Side-chain changes in a nanobody against a putative pterin-4-alpha-carbinolamine dehydratase

This site on a putative pterin-4-alpha-carbinolamine dehydratase from the Patescibacteria group posed a problem of mixed chemistry. Hydrophobic and acidic side chains shared a helix, while the neighbouring loops offered lysines and exposed backbone. A binder had to cover the greasy surface while compensating the polar groups for any water they lost.

The target sequence: MKIHLTDKKCVACEGGIPPLTPDEIAVFQPQVSEWIVSKDGLSISRELTFKDFKEAVSFLNEVANVAEEEGHHPDINLHAFRKVSITLSTHAISGLSENDFIVAAKIDQLV

The starting nanobody: QVQLQESGGGLVQAGGSLRLSCAASGNTDSIYLMGWYRQAPGKEREFVAAISSDGNTGYADSVKGRFTISRDNAKNTVYLQMNSLKPEDTAVYYCASTVRLYWGQGTQVTVSS

In silico complex, binder last:
């Protein structure tokens, strides 16, 4: 059965699951191509610009719903009244997990 | 839990071809990314290739253009077509999920000169 990232549910990173390697990250990234992998490979981020403050805040509320449903929360920055920066990482493993890409893909569906 | 079973290894002359298979069983609906790794005697296990459920692929530089990874989602099976084999490809080949929680037992590939 073909499984899309948006079909998956985040799973808690307990028990010391190792972070994704650069080779593995490269296979995930095409599904979230608008997201930029940090230089150190430990996070992914996306920048978005909205029409106005209300649209930016409305989008962030939708992101909050996704994050609460998955139990995996991004760092969010709203600045210049309509610009949003979203950063995903998995602090428990000090790097990237499948969860980061799952949430990124679900956030992309809101755009 | 997921169980992975490799097959298709063997002895082949340099320049030859082999096709490895990895059959997944158990809770396979949770597997997005599957991959192949290899370990030669005295060396660390290294990445060979990976494929996502969406069909995105990645390859180690040493195998690009010679190896092709493919996936049959209906059979929960991943394949590694290995062409133009070199003695340097001699290793035990392991199938793994991409979070490396599940590994097969490995299949030996030996490439003679």
């Amino acid at each position: 059965m073909k499984i899309h990232l948006t079909d998956k549910k985040c799973v808690a990173c307990e028990g010391g699951i190792p972070p994704l390697t650069p080779d593995e990250i490269a296979v995930f990234q095409p599904q979230v191509s608008e997201w930029i992998v940090s230089k150190d490979g430990l996070s992914i981020s996306r920048e978005l610009t909205f029409k106005d403050f209300k649209e930016a805040v409305s989008f962030l509320n939708e992101v909050a719903n996704v994050a609460e449903e998955e139990g995996h929360h991004p760092d969010i920055n709203l600045h210049a009244f309509r610009k949003v920066s979203i950063t995903l990482s998995t602090h428990a493993i000090s790097g990237l997990s499948e969860n980061d890409f799952i949430v990124a893909a679900k956030i992309d569906q809101l755009v | 839990q997921v169980q992975l079973q490799e097959s298709g290894g063997g002895l082949v002359q340099a320049g030859g071809s082999l096709r490895l298979s990895c059959a997944a069983s158990g809770n396979t609906d949770s597997i997005y990314l599957m991959g192949w790794y290899r370990q030669a005697p005295g060396k660390e296990r290294e990445f060979v290739a990976a494929i996502s459920s969406d069909g995105n692929t990645g390859y180690a530089d040493s195998v690009k253009g010679r190896f092709t990874i493919s996936r049959d989602n209906a059979k929960n099976t991943v394949y590694l077509q290995m062409n133009s084999l070199k003695p340097e490809d001699t290793a035990v080949y392991y199938c793994a999920s991409t979070v490396r929680l599940y590994w097969g037992q490995g299949t030996q590939v030996t490439v003679s000169s």

All structures and binding effects here were computed rather than measured, and may be mistaken. Residues are numbered sequentially along each chain, not by an antibody scheme. Each mutant was made from, and compared with, the best design so far.

With leucine in place of Tyr32 in CDR1 and valine in place of Thr98 in CDR3, predicted binding strength shrank greatly. Tyr32 had rested against the target's His4, Leu5, Lys8 and Phe28, whereas Thr98 only grazed target Glu24. The mutant could not be placed reliably, and neither change could be blamed alone.

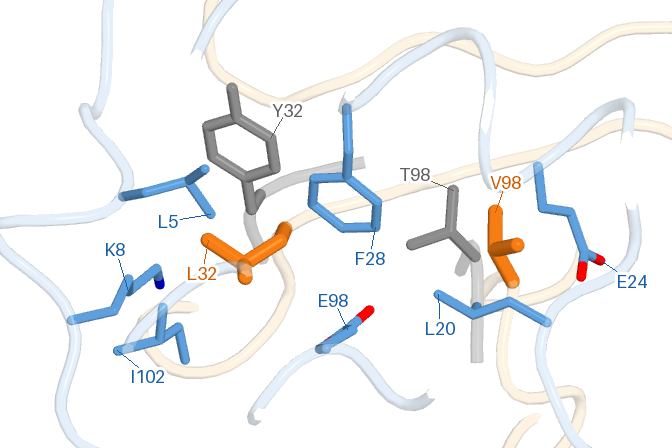
Leucine in place of Tyr32 and valine in place of Thr98, with old side chains gray, new ones orange and target residues, including Leu5, Glu24 and Phe28, blue. Here and below, any dashes link polar atoms that lie close in one sampled model; the discussion ignores those that don't recur across predictions.

The model suggested that aspartate in place of Ser52 and alanine in place of Ser53, both in CDR2, severely hindered recognition. Ser52 had scarcely reached target Val27, but Ser53 had hydrogen-bonded to the backbone of target Ile3. No dependable complex emerged to show whether the added charge or the lost hydroxyl mattered.

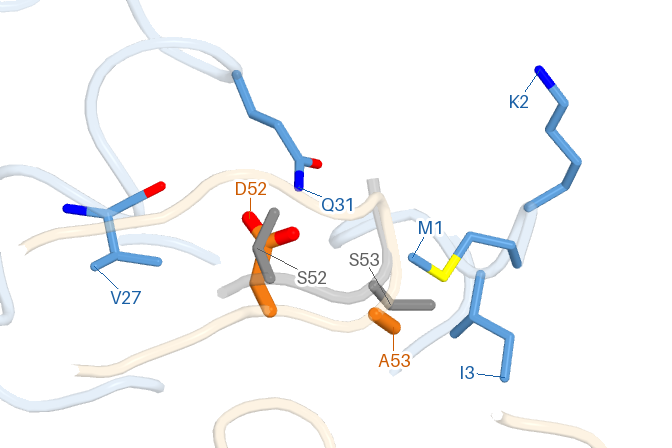
Aspartate in place of Ser52 and alanine in place of Ser53, near target Ile3 and Val27.

Glutamine in place of Tyr32 was expected to lower affinity sharply. The binding geometry became uncertain, but this single change suggested that a flexible amide could not replace an aromatic ring against target Leu5 and Phe28.

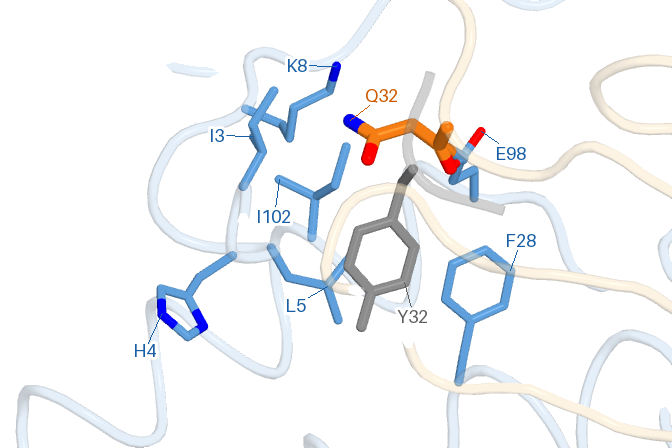
Glutamine in place of Tyr32, with target His4, Leu5, Lys8 and Phe28.

Glycine in place of Thr28 in CDR1, together with asparagine in place of Gly58 in CDR2, came out better in the prediction. Position 28 gave up a marginal contact with target Ile3, and framework Asn73 stopped packing against target Met1. Asn58, however, hydrogen-bonded to the backbone of target Asp23 and lay against target Ala26, where glycine had offered no side chain. That plausibly explained the gain, though neither change was tested alone. Both were carried forward.

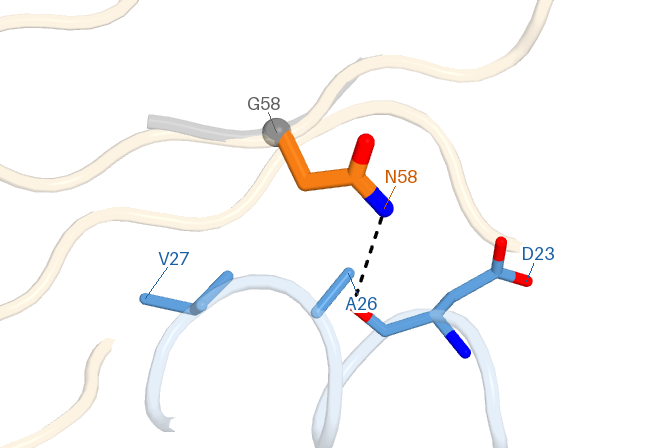
Asparagine in place of Gly58, beside target Asp23, Ala26 and Val27.

With isoleucine in place of Ser30 in CDR1, the binder was predicted to rank below the best design so far. It kept the backbone hydrogen bond to target Lys8 and added contact with target Ile3. Elsewhere, Tyr32 left target Lys8, and the hydrogen bonds from Asp54 to target His4 and from Asn56 to target Gln31 disappeared, suggesting that the extra bulk shifted the interface.

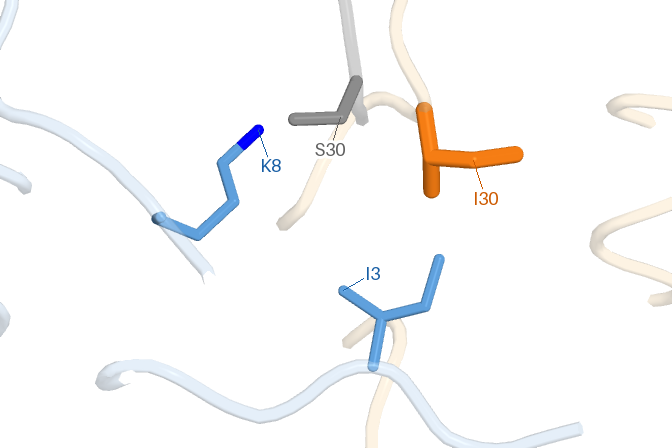
Isoleucine in place of Ser30, near target Ile3 and Lys8.

Glutamine in place of Tyr32, now alongside Gly28 and Asn58, was a large computed regression. Gln32 touched the target's Lys8 and Glu98 but not its Leu5 or Phe28, and the bonds from Ser30 to target Lys8 and Asp54 to target His4 were lost. New CDR2 hydrogen bonds apparently could not compensate.

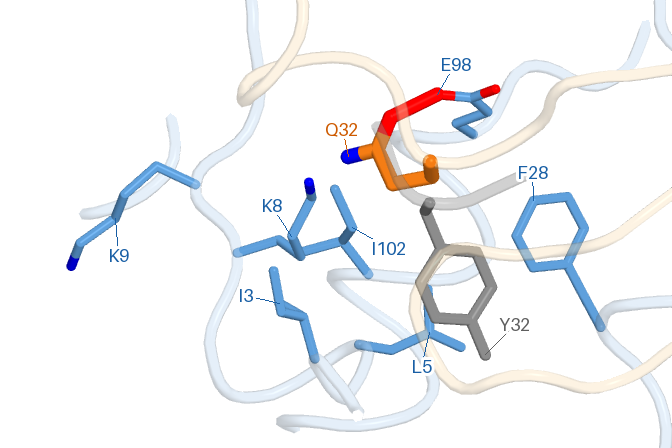
Glutamine in place of Tyr32, with target Leu5, Lys8, Phe28 and Glu98.

For the mutant with tryptophan in place of Ser30, modelled binding strength fell steeply. The indole lay against target Ile3 and Lys8, and the backbone bond survived. Although CDR2 gained other bonds, it again lost those from Asp54 to target His4 and Asn56 to target Gln31, as though accommodating the ring disturbed the neighbouring loop.

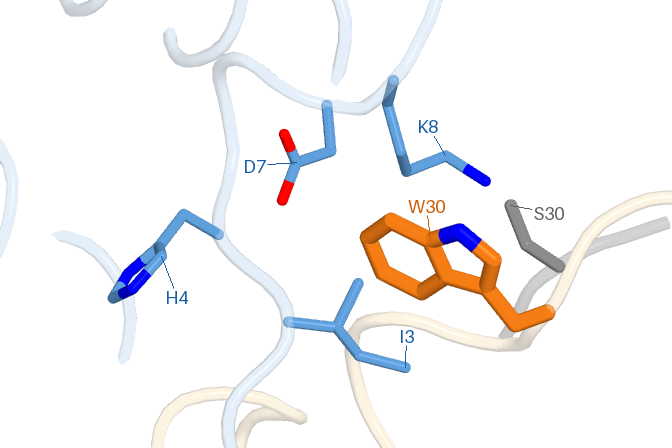
Tryptophan in place of Ser30, near target Ile3, His4 and Lys8.

The model indicated that valine in place of Asp54 in CDR2 greatly impaired recognition. Aspartate had hydrogen-bonded to target His4 and leaned on target Gln31. Valine's side chain cannot form that bond, a possible cause, though no trustworthy arrangement was found.

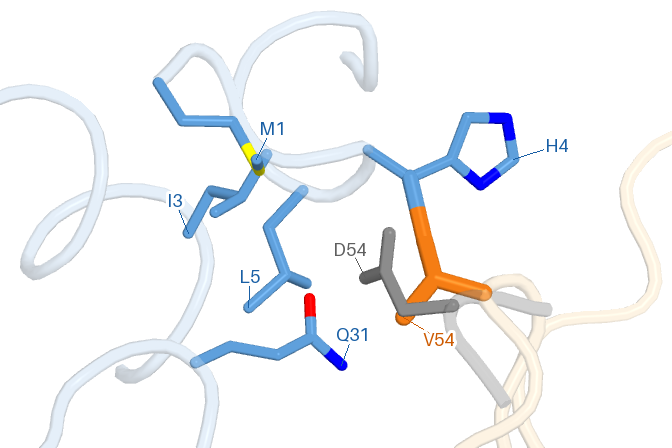
Valine in place of Asp54, with target His4 and Gln31.

Tyrosine in place of Leu33 in CDR1 was expected to reduce affinity heavily. Leucine had nestled against the target helix at Glu24, Val27 and Phe28. The mutant had no convincing placement, perhaps because the longer, rigid ring did not fit there.

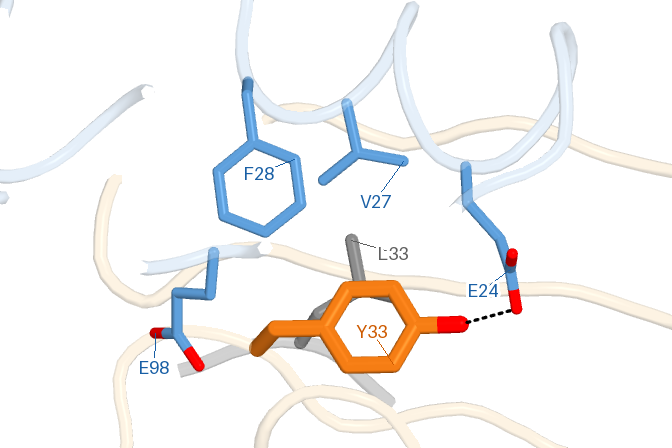
Tyrosine in place of Leu33, facing target Glu24, Val27 and Phe28.

Methionine in place of Tyr32 was computed to be far worse than the best design so far. It still reached the target's Leu5, Lys8 and Phe28 and added its Glu98, so local contacts alone did not explain the loss. CDR2 exchanged several hydrogen bonds, losing the one to target His4. A flat ring may have braced this region better than a flexible chain.

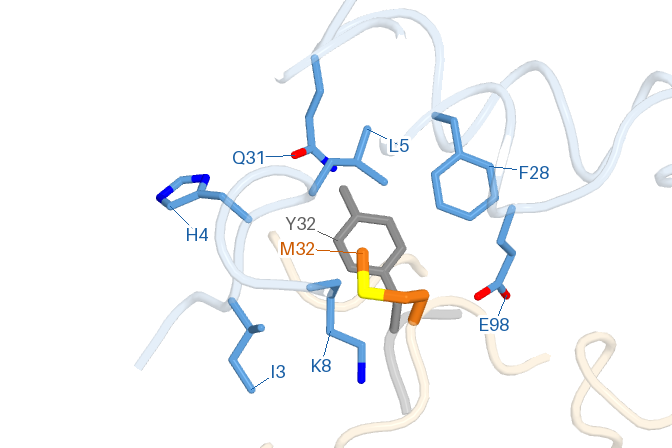
Methionine in place of Tyr32, among target Leu5, Lys8, Phe28 and Glu98.

With tryptophan in place of Asn56 in CDR2, the binder's predicted standing dropped far below the best design so far. Asparagine had touched target Val27 and Pro30 while hydrogen-bonding to target Gln31. The indole was probably too large to imitate this, although the complex could not be modelled with confidence.

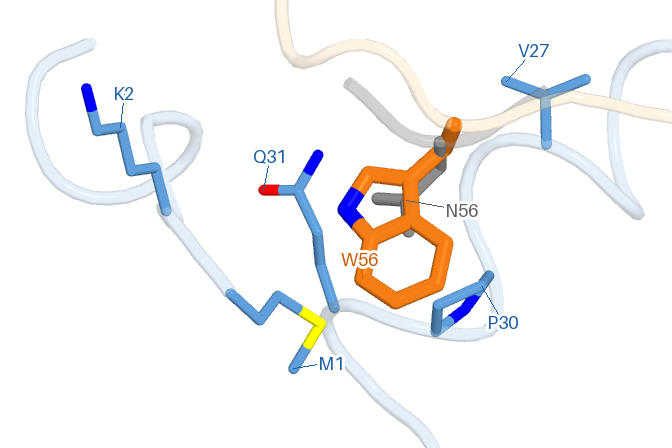
Tryptophan in place of Asn56, near target Val27, Pro30 and Gln31.

Tryptophan in place of Leu33 plus leucine in place of Asp54 was a major predicted setback. No reliable binding mode emerged. Crowding at the target helix and loss of the bond to target His4 were both plausible, echoing the single changes at these positions.

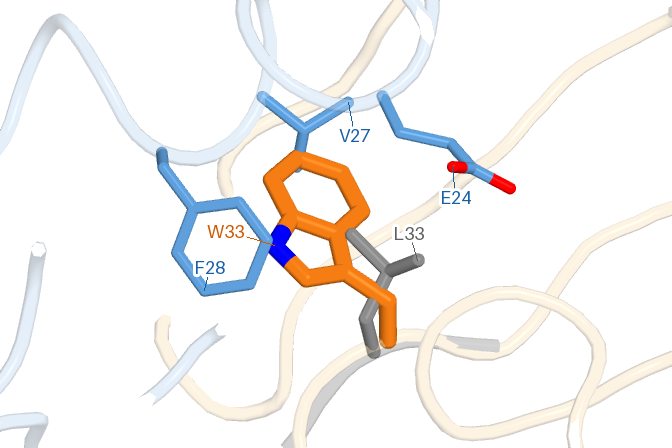
Tryptophan in place of Leu33, laid onto the earlier design's pose beside target Glu24, Val27 and Phe28.

With valine in place of Ser30, computed binding strength shrank. Like isoleucine, valine retained the backbone bond to target Lys8 and met target Ile3, while Asp54 and Asn56 lost their bonds to target His4 and Gln31. Even modest hydrophobic bulk seemed to cost more than it gained.

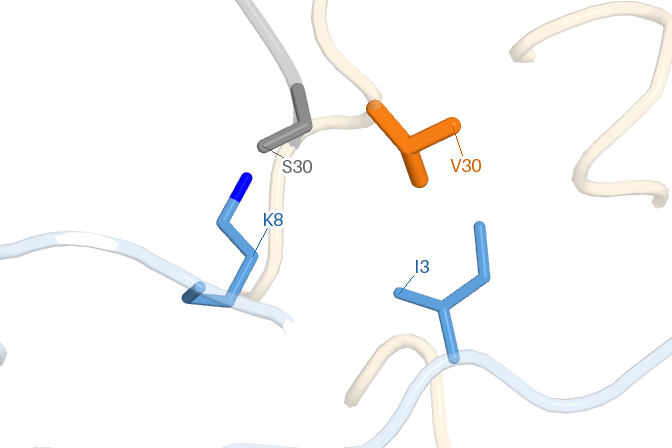
Valine in place of Ser30, near target Ile3 and Lys8.

The model suggested that alanine in place of Val99 in CDR3 greatly enhanced recognition. Valine had pressed against target Leu20, whereas alanine only brushed the target's Pro18, Leu20 and Glu24. Ser53 also gained a backbone-to-backbone bond with target Ile3, but poorer mutants had gained that too, so the contacts did not explain the improvement. A smaller side chain may have let CDR3 settle with less strain. The change was carried forward.

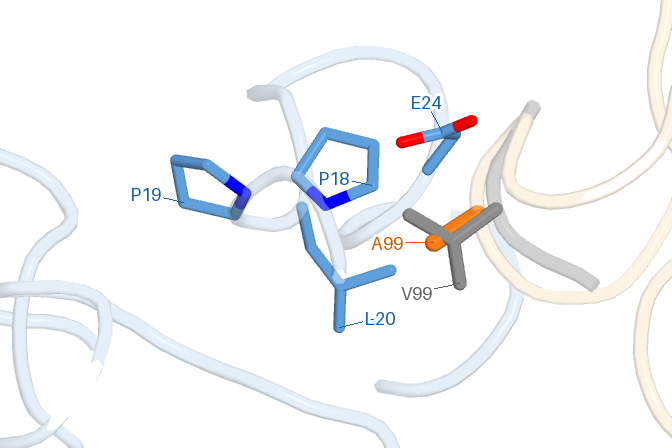
Alanine in place of Val99, beside target Pro18, Leu20 and Glu24.

Aspartate in place of Ser53 was expected to lower affinity drastically. It traded serine's packing and hydrogen bonds with target Ile3 for a salt bridge to target Lys8, close to the like-charged target Glu98. Ser30, Tyr32 and Asp54 also lost contacts. Repulsion and lost anchoring probably outweighed the new ion pair.

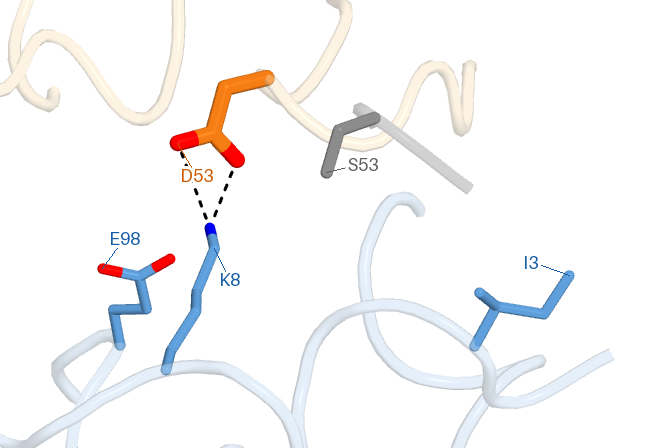
Aspartate in place of Ser53, with target Ile3, Lys8 and Glu98.

Histidine in place of Ser53 came out about equivalent in the prediction. It kept a hydrogen bond to the backbone of target Ile3 and lay against target Lys2 and Ile3. Asp54 shifted from target Gln31 to Lys2, while Asn56 and Arg100 lost some packing. Gains and losses appeared to balance, and serine was retained.

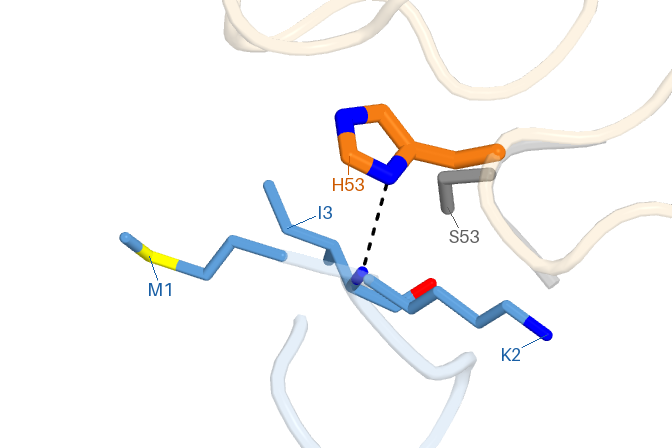
Histidine in place of Ser53, near target Met1, Lys2 and Ile3.

With proline in place of Leu33 and phenylalanine in place of Thr57 in CDR2, the binder was predicted to rank below the best design so far. Pro33 kept the target's Glu24 and Phe28 but swapped its Val27 for Leu20, while Phe57, like threonine, hardly met the target. Despite new contacts elsewhere, Ser30 lost its bond to target Lys8 and Tyr32 left target Leu5 and Lys8. Proline may have reshaped CDR1, but its effect was not isolated.

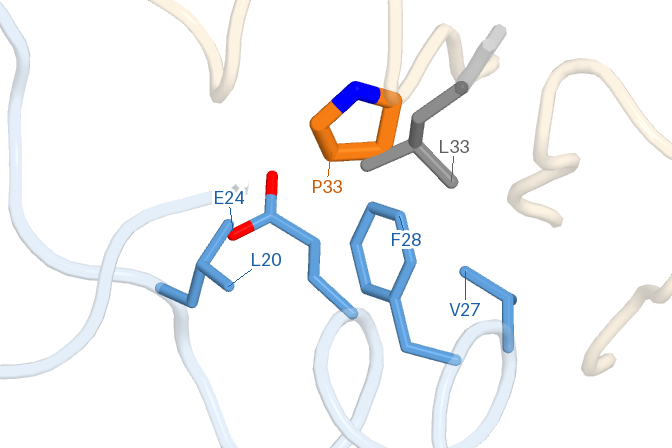
Proline in place of Leu33, with target Leu20, Glu24, Val27 and Phe28.

Arginine in place of Tyr32 with leucine in place of Ser52 was a severe modelled regression. Arg32 formed a salt bridge with target Glu98, and Leu52 reached target Val27 and Phe28. These gains apparently could not replace the tyrosine's packing and the lost bonds from Ser30 to target Lys8 and Asp54 to target His4.

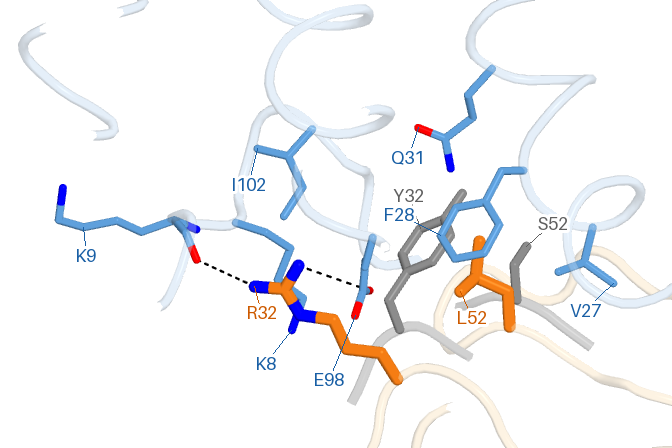
Arginine in place of Tyr32 and leucine in place of Ser52, near target Val27, Phe28 and Glu98.

For the mutant with valine in place of Ala50 in CDR2 and serine in place of Arg100 in CDR3, predicted binding strength dropped sharply. Arginine had formed a salt bridge with target Glu24, bonded to the backbone of target Pro19 and covered target Pro18. Serine merely skimmed that glutamate. Val50 made little contact, and Asn56 and Asn58 lost packing against the target helix. Losing arginine was the more obvious explanation, but either change could have contributed.

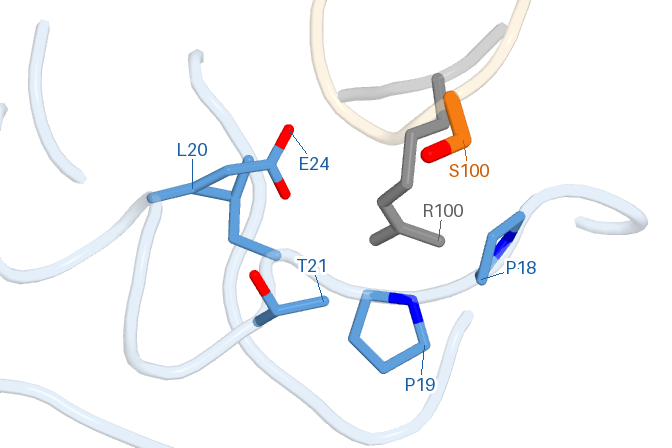
Serine in place of Arg100, beside target Pro18, Pro19 and Glu24.

The best design overall carried glycine in place of Thr28, asparagine in place of Gly58 and alanine in place of Val99. It was predicted to bind far better than the starting nanobody, with a confidently modelled interface.

Its sequence: QVQLQESGGGLVQAGGSLRLSCAASGNGDSIYLMGWYRQAPGKEREFVAAISSDGNTNYADSVKGRFTISRDNAKNTVYLQMNSLKPEDTAVYYCASTARLYWGQGTQVTVSS

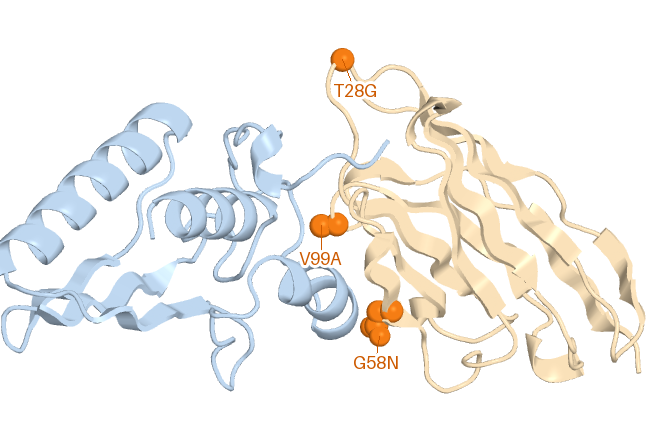
The whole final complex, with the target pale blue, the binder pale orange and side chains that differ from the start as orange spheres.

The predictions favored a hydrophobic centre, with the binder's aromatic Tyr32 against target Leu5, Lys8 and Phe28 and its medium-sized Leu33 on the helix. Around it they favored compact polar residues: Ser30 by target Lys8, Asp54 at target His4, Asn56 at target Gln31 and probably Asn58 at the backbone of target Asp23. Binder position 53 accepted serine or histidine, both able to bond to the backbone of target Ile3. In CDR3, they preferred a small Ala99, probably with a positive Arg100 facing target Glu24. The binder's Tyr37, Phe47, Asn73 and Leu101 also made contact but were never varied. The predictions argued against hydrophobic bulk at binder position 30, losing the ring at 32, large aromatics at 33 or 56, an acid at 53 and a nonpolar residue at 54. Added contacts seldom helped when they came at the expense of existing ones.